Designing a minibinder against a PilZ domain-containing protein

The target is a PilZ domain-containing protein from unclassified Acidobacteriota.

Target sequence: MKINSIVIVNLLAPKQRFFGRLQDISTAGVTVRGIDLDAFEDWIENIQGHEESGVQPTTIFFPLHRVEKIILDEGIGAIPSLSNTFLTKVGCSVEDYLE

Starting binder sequence: SPANRYRRLTIIAELNGNIYELVRSVPASRIKKMKMLAKARNLDSGERIQVTASFDPETGLWYARDLASGEEAKADVTIEQ

A model of the two together, with the target as the first chain:
């Protein structure tokens, strides 16, 4: 798993999935610039001007005891990656929005 | 609040004899560096077409291009917080 990969972080206590760009990983934890995956559609709607939620990425450090696993954002069979879904709906790469 | 807040762009262009609008929130650092592929809305009919929109640093102007017809026009861009 390389730094700057687009990932999903599965978290515990509380359970959460966080989608974004992996900025750092260490024995202390992980730093990700991204959004709560539950807000993915709201984020896209905000970018498209259809929603005024103000959902925008944040950079968050998660201590390692909260991290269950880190999943690379990639397509699985006919299921597109979240990055490809973003590209299709927004027309720009997700990396530009996770700077 | 961290750097690179989004800015709301309203892009208006006359294409194929119609006035089209598209709206995008764009990271401030990327405003003049991104080529946007988006659906633009005909302000009269509500019809949507696919356009690309981008800033050309050589001319200092924004342009929109209708993907179906290939027509390109200068665009008026308003940038908001």
């Amino acid at each position: 798993m390389k730094i700057n990969s687009i990932v999903i972080v599965n978290l515990l206590a509380p359970k959460q999935r966080f989608f974004g760009r992996l900025q750092d990983i260490s024995t202390a934890g992980v730093t990700v610039r991204g959004i709560d995956l539950d807000a993915f559609e709201d984020w896209i709607e905000n970018i498209q001007g259809h929603e005024e939620s103000g959902v925008q990425p944040t950079t968050i450090f998660f201590p390692l005891h909260r991290v269950e696993k880190i999943i690379l954002d990639e397509g699985i069979g006919a299921i597109p990656s979240l990055s490809n879904t973003f590209l299709t709906k927004v027309g720009c790469s997700v990396e530009d929005y996770l700077e | 609040s961290p750097a690179n807040r989004y800015r709301r762009l309203t892009i208006i262009a006359e294409l194929n004899g119609n006035i089209y609008e598209l709206v995008r929130s764009v990271p401030a650092s990327r405003i003049k560096k991104m080529k946007m592929l988006a659906k633009a809305r005909n302000l009269d009919s509500g019809e949507r077409i696919q356009v690309t929109a981008s800033f050309d640093p050589e001319t200092g102007l924004w342009y929109a291009r209708d993907l179906a017809s290939g027509e390109e026009a200068k665009a008026d861009v308003t940038i908001e917080q």

All structures and binding changes here come from a model's predictions, not from measurements.

What does K35R, in a binder loop, do? The candidate is expected to bind about as well as the starting design, which remains the incumbent, the best design so far. Lysine only grazes the target's G91 and C92, and arginine, also positive, only grazes C92.

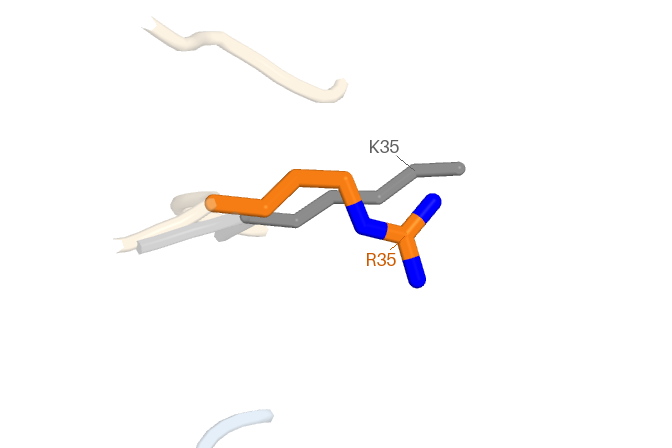
K35R, with the old side chain gray and the new one orange; target residues, blue in close-ups, are too distant to appear here. In every panel, a dashed line is a polar contact in that particular model; the discussion ignores those that don't recur across predictions.

What about S25T, on the binder's second strand? Predicted binding is essentially unchanged, so serine stays. It hydrogen-bonds to the backbone of the target's N46 and rests against I47. Threonine keeps a hydroxyl and adds a methyl, but its placement is too uncertain to compare contacts.

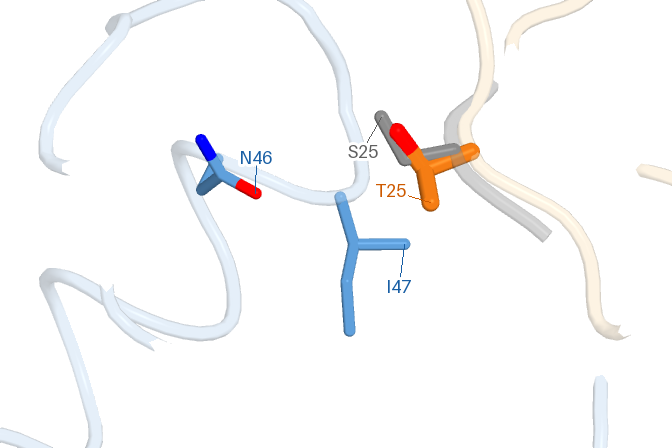
S25T beside the target's N46 and I47.

How do Y6L, on the first strand, and E58V, in a loop, fare together? This candidate is expected to be a weaker binder. The binder's Y6 hydrogen-bonds to the target's W43 and lies against I47, Q56, P57 and Y97, while binder E58 has no consistent contact. Leucine cannot make that bond, a plausible cause, but the pose is uncertain and neither change is isolated.

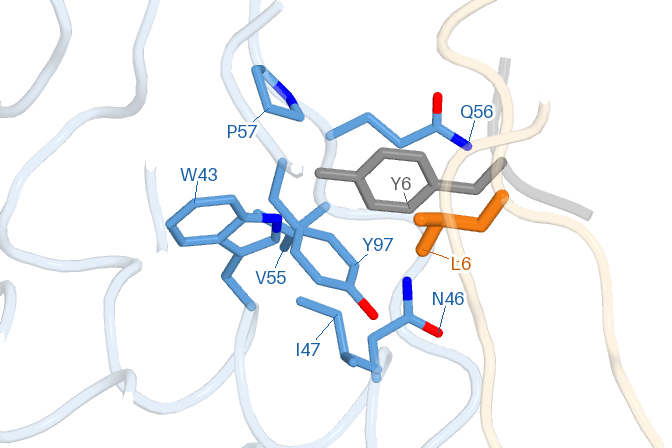
Y6L among the target's W43, I47, Q56, P57 and Y97.

Suppose the second strand takes S25L instead? The result is expected to be a much stronger binder and becomes the incumbent. Leucine trades serine's hydrogen bond to the target's N46 for packing against that residue, while keeping the I47 contact and the backbone bonds to I47 and Y97. A larger nonpolar side chain probably covers this helical patch better.

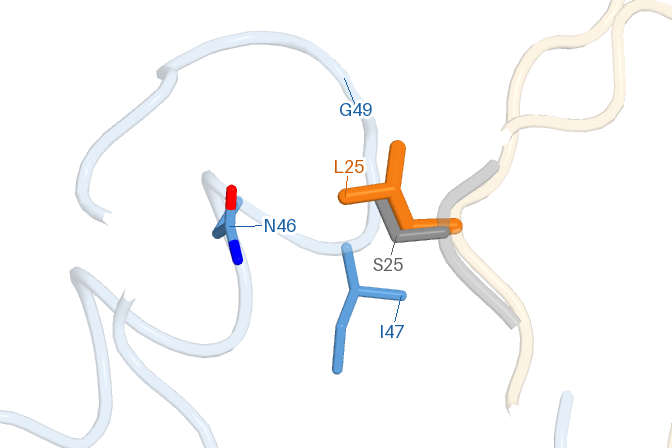
S25L beside the target's N46, I47 and G49.

Does R48N, on the binder's fourth strand, matter? Expected binding stays about level, and the change is dropped. Neither side chain keeps steady contact with the target, which may be why losing the charge makes little difference.

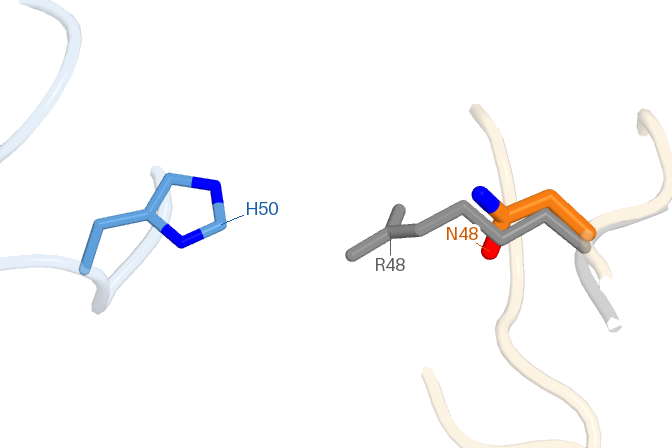
R48N near the target's H50.

What follows from the loop changes P2S and R30K? The candidate is expected to be a stronger binder, and both are carried forward. Binder position 2 has no lasting contact either way. Lysine, like the arginine it replaces, lies against the target's acidic D96 and E99 and forms salt bridges with both, while the binder's S29 loses its hydrogen bond to E99. These contacts do not explain the gain, and neither change can take sole credit.

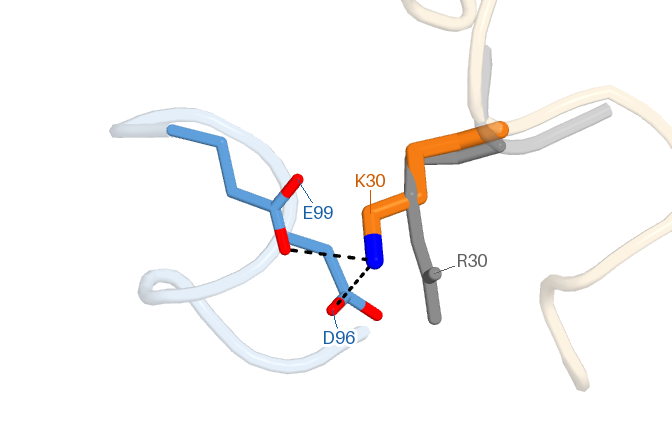
R30K beside the target's D96 and E99.

What happens with Y6V alone? A much weaker binder is expected. Valine holds none of tyrosine's contacts with the target's W43, I47, Q56 and Y97, presumably because it is too short and has no hydroxyl. The binder also shifts, and its K30 loses the salt bridge to the target's E99.

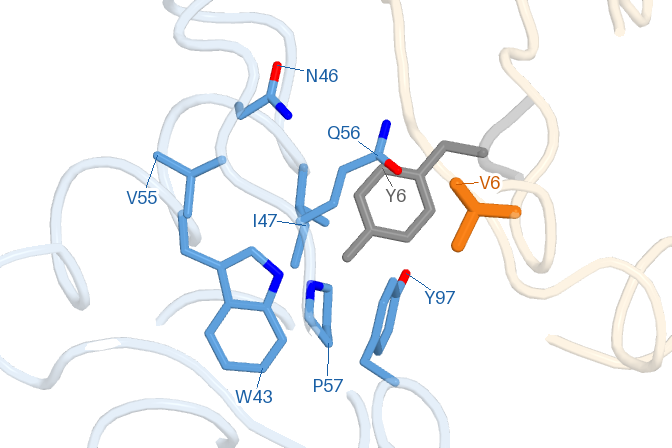
Y6V among the target's W43, I47, Q56 and Y97.

And R8T with P27V, on the first and second strands? This candidate is expected to be a far weaker binder. The binder's R8 only brushes the target's G49, whereas its P27 sits against the target's Y97. Proline often fits well against aromatic rings, so that loss may matter, but paired changes and an unreliable pose leave the cause open.

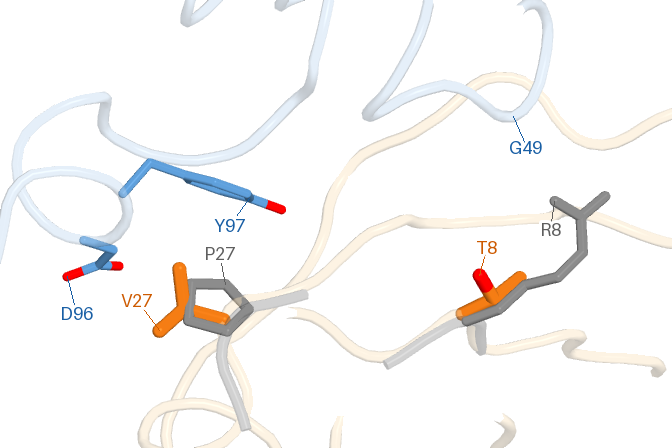
P27V and R8T, laid onto the earlier design's pose, with the target's G49, D96 and Y97.

How does L25V compare with the incumbent? It is expected to be a much weaker binder. Valine keeps the backbone bonds and the packing against the target's I47 but no longer reaches N46. The pose shifts, and the binder's Y6 loses its bond to the target's W43. Leucine's length and shape seem to count, beyond its being nonpolar.

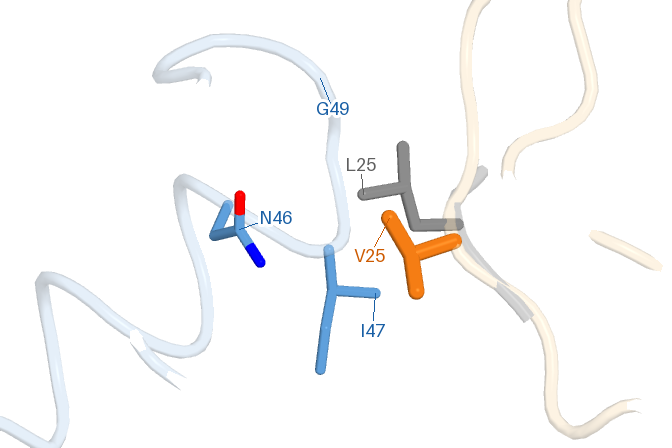
L25V beside the target's N46, I47 and G49.

What does M36I do on the third strand? The candidate is expected to be a stronger binder and takes over as incumbent. Both side chains rest against the target's C92, so the contacts alone offer no explanation. Isoleucine is less flexible and favors strands, which may steady this part of the interface.

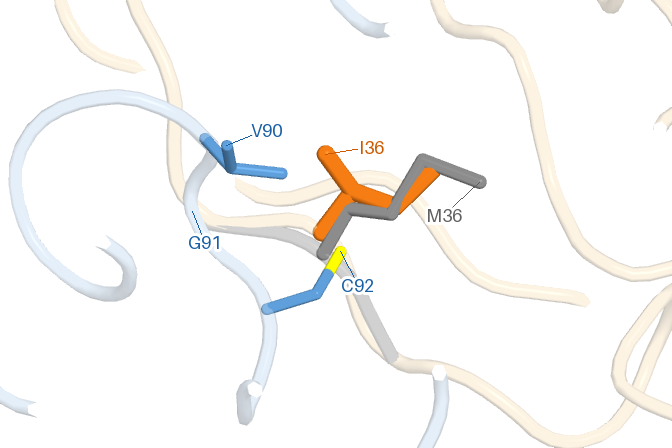
M36I beside the target's V90, G91 and C92.

Next door, what comes of L37F? A weaker binder is expected, so leucine stays. Either residue makes a backbone hydrogen bond with the target's G91. That unchanged contact does not account for the decline, though the bulky ring may fit its surroundings less well.

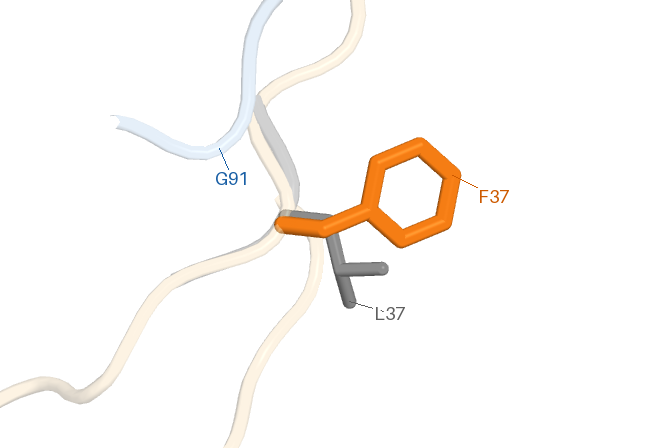
L37F beside the target's G91.

What if the third strand takes I36N? The candidate is expected to be a far weaker binder. Asparagine loses the contact with the target's C92, and the binder's Y6 trades the target's I47 and Q56 for other contacts. Since methionine and isoleucine both pack against C92, this spot appears to prefer a nonpolar side chain to an amide.

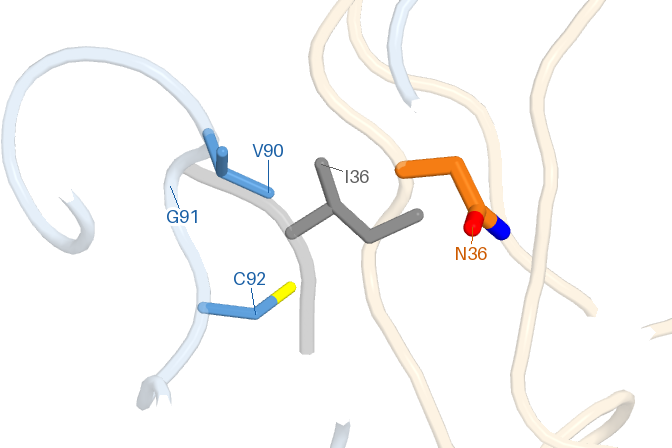
I36N beside the target's V90, G91 and C92.

How does the loop change K30Y fare? It is expected to give a much weaker binder. Lysine pairs with the target's D96 and E99, and uncharged tyrosine cannot form those salt bridges. That is a likely reason, although the new pose is too uncertain to confirm it.

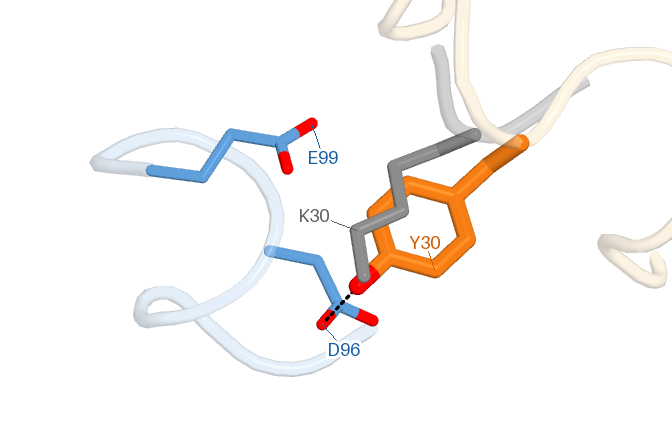
K30Y beside the target's D96 and E99.

What about exchanging aromatic side chains with Y6W? This candidate is expected to be a far weaker binder. Tryptophan touches the target's P57 and Y97 but gives up I47, Q56 and the hydrogen bond to W43. Taken with leucine and valine, this suggests that the site suits tyrosine's particular shape and hydroxyl.

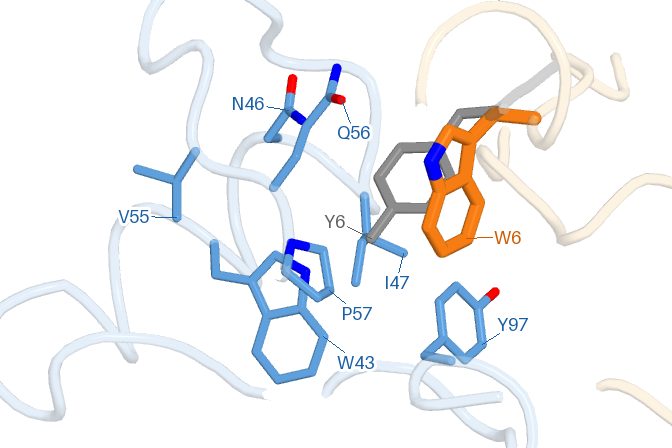
Y6W among the target's W43, I47, Q56, P57 and Y97.

Where does the loop change N4E lead when paired with L25Y? A much weaker binder is expected. Binder position 4 only skims the target before and after. Tyrosine at binder position 25 keeps the backbone bonds and touches the target's I47 and G49, but not N46. This echoes valine's loss of N46, though N4E may also contribute.

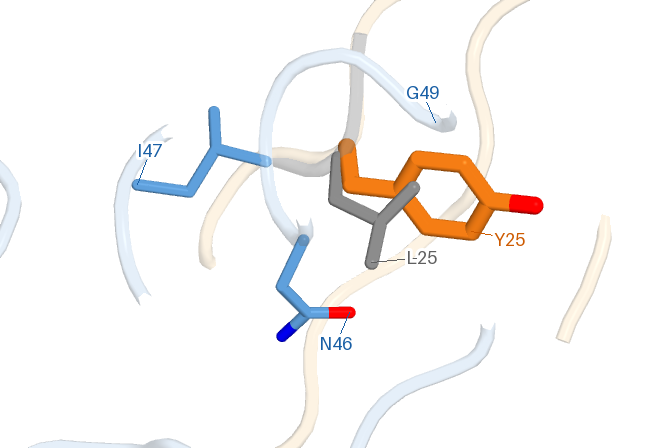
L25Y beside the target's N46, I47 and G49.

What is the effect of V26F, on the second strand? The candidate is expected to be a weaker binder. Phenylalanine, like valine, makes only glancing contact with the target's Y97, so its added bulk brings no real packing there. The contacts leave the decline unexplained.

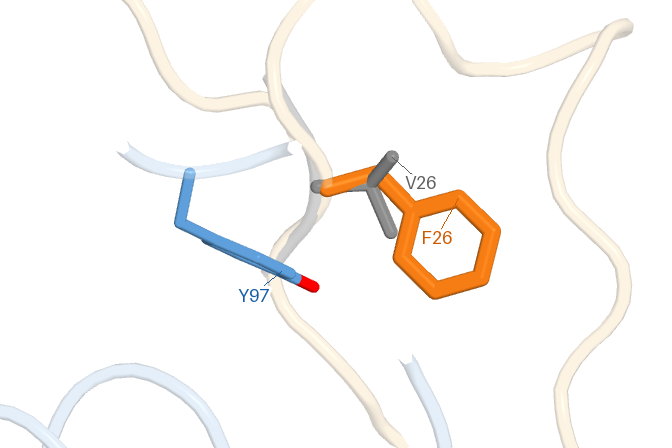
V26F near the target's Y97.

Suppose K30R is combined with L37R? The result is expected to be a far weaker binder. The salt bridges to the target's D96 and E99 persist, as does the backbone bond to G91, so the contacts show no cause. Earlier incumbents carried R30, which casts suspicion on the new charge at binder position 37 without isolating it.

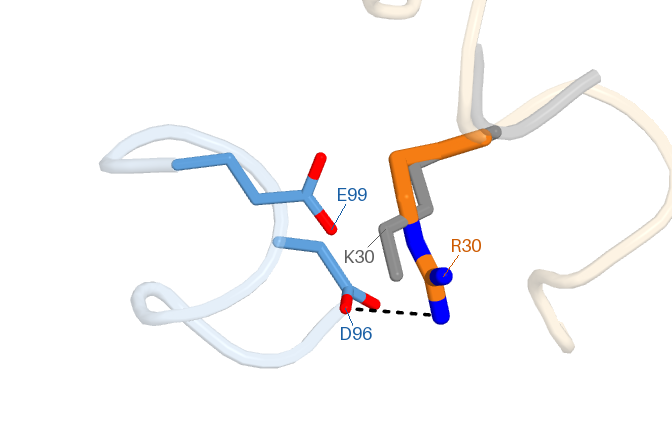
K30R beside the target's D96 and E99.

How does Y6V do alongside R24H, on the second strand? A much weaker binder is expected. The binder's R24 lies along the target's I47, Q48 and V90 and hydrogen-bonds to the backbone of K89 and V90. The shorter histidine keeps only I47, and valine keeps only the target's Y97. Because Y6V alone already costs so much, histidine's share is unknown.

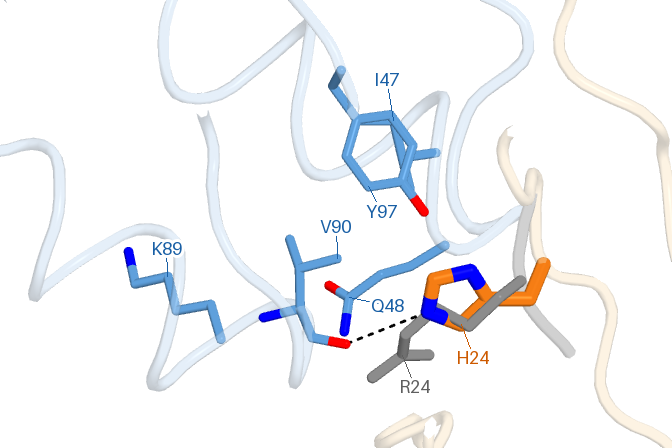
R24H among the target's I47, Q48, K89, V90 and Y97.

What does removing a side chain with L37G do? The candidate is expected to be a far weaker binder. The backbone bond to the target's G91 survives, but the binder's R24 and I36 lose their packing against the target's I47 and C92, respectively. Flexible glycine may loosen a strand that leucine helps hold in place.

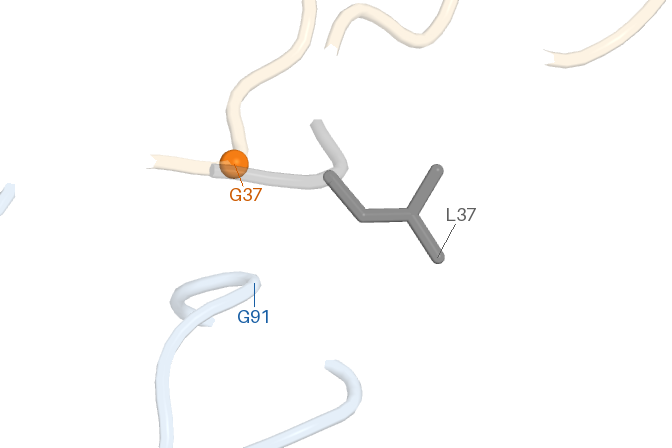
L37G beside the target's G91.

The best design overall carries P2S, S25L, R30K and M36I. It is expected to be a much stronger binder than the starting design, and its interface is predicted with confidence.

Final binder sequence: SSANRYRRLTIIAELNGNIYELVRLVPASKIKKMKILAKARNLDSGERIQVTASFDPETGLWYARDLASGEEAKADVTIEQ

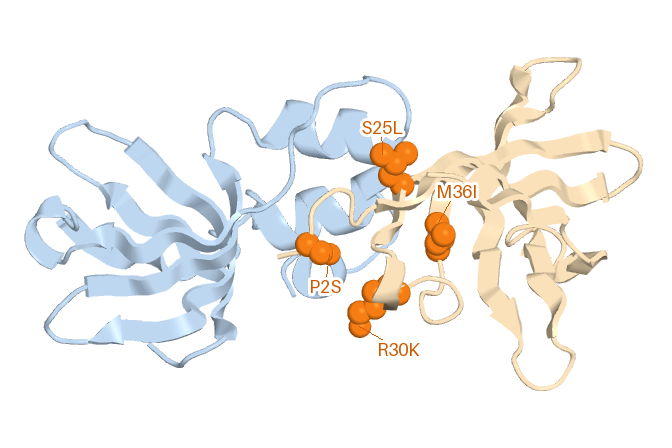
The final complex, with the target pale blue, the binder pale orange and the side chains that differ from the start as orange spheres.

Against this target, the predictions favor tyrosine at binder position 6, hydrogen-bonded to the target's W43 and nestled against I47, Q56 and Y97. They favor leucine at binder position 25, covering the target's N46 and I47 while its backbone bonds to I47 and Y97. Binder position 30 appears to need a positive charge, lysine in the best design, facing the target's D96 and E99. On the third strand, they favor isoleucine at 36 against the target's C92, and leucine at 37, even though its bond to the target's G91 uses only backbone. The binder's R24, P27 and M34 complete the interface, though none is tested alone.

The predictions argue against shrinking or enlarging the binder's Y6, shortening L25, removing the charge at 30, putting a polar residue at 36 or phenylalanine at 26, and replacing L37 with phenylalanine, glycine or possibly arginine. Keeping the backbone hydrogen bonds is not enough to preserve predicted binding, because the side chains around them must also fit.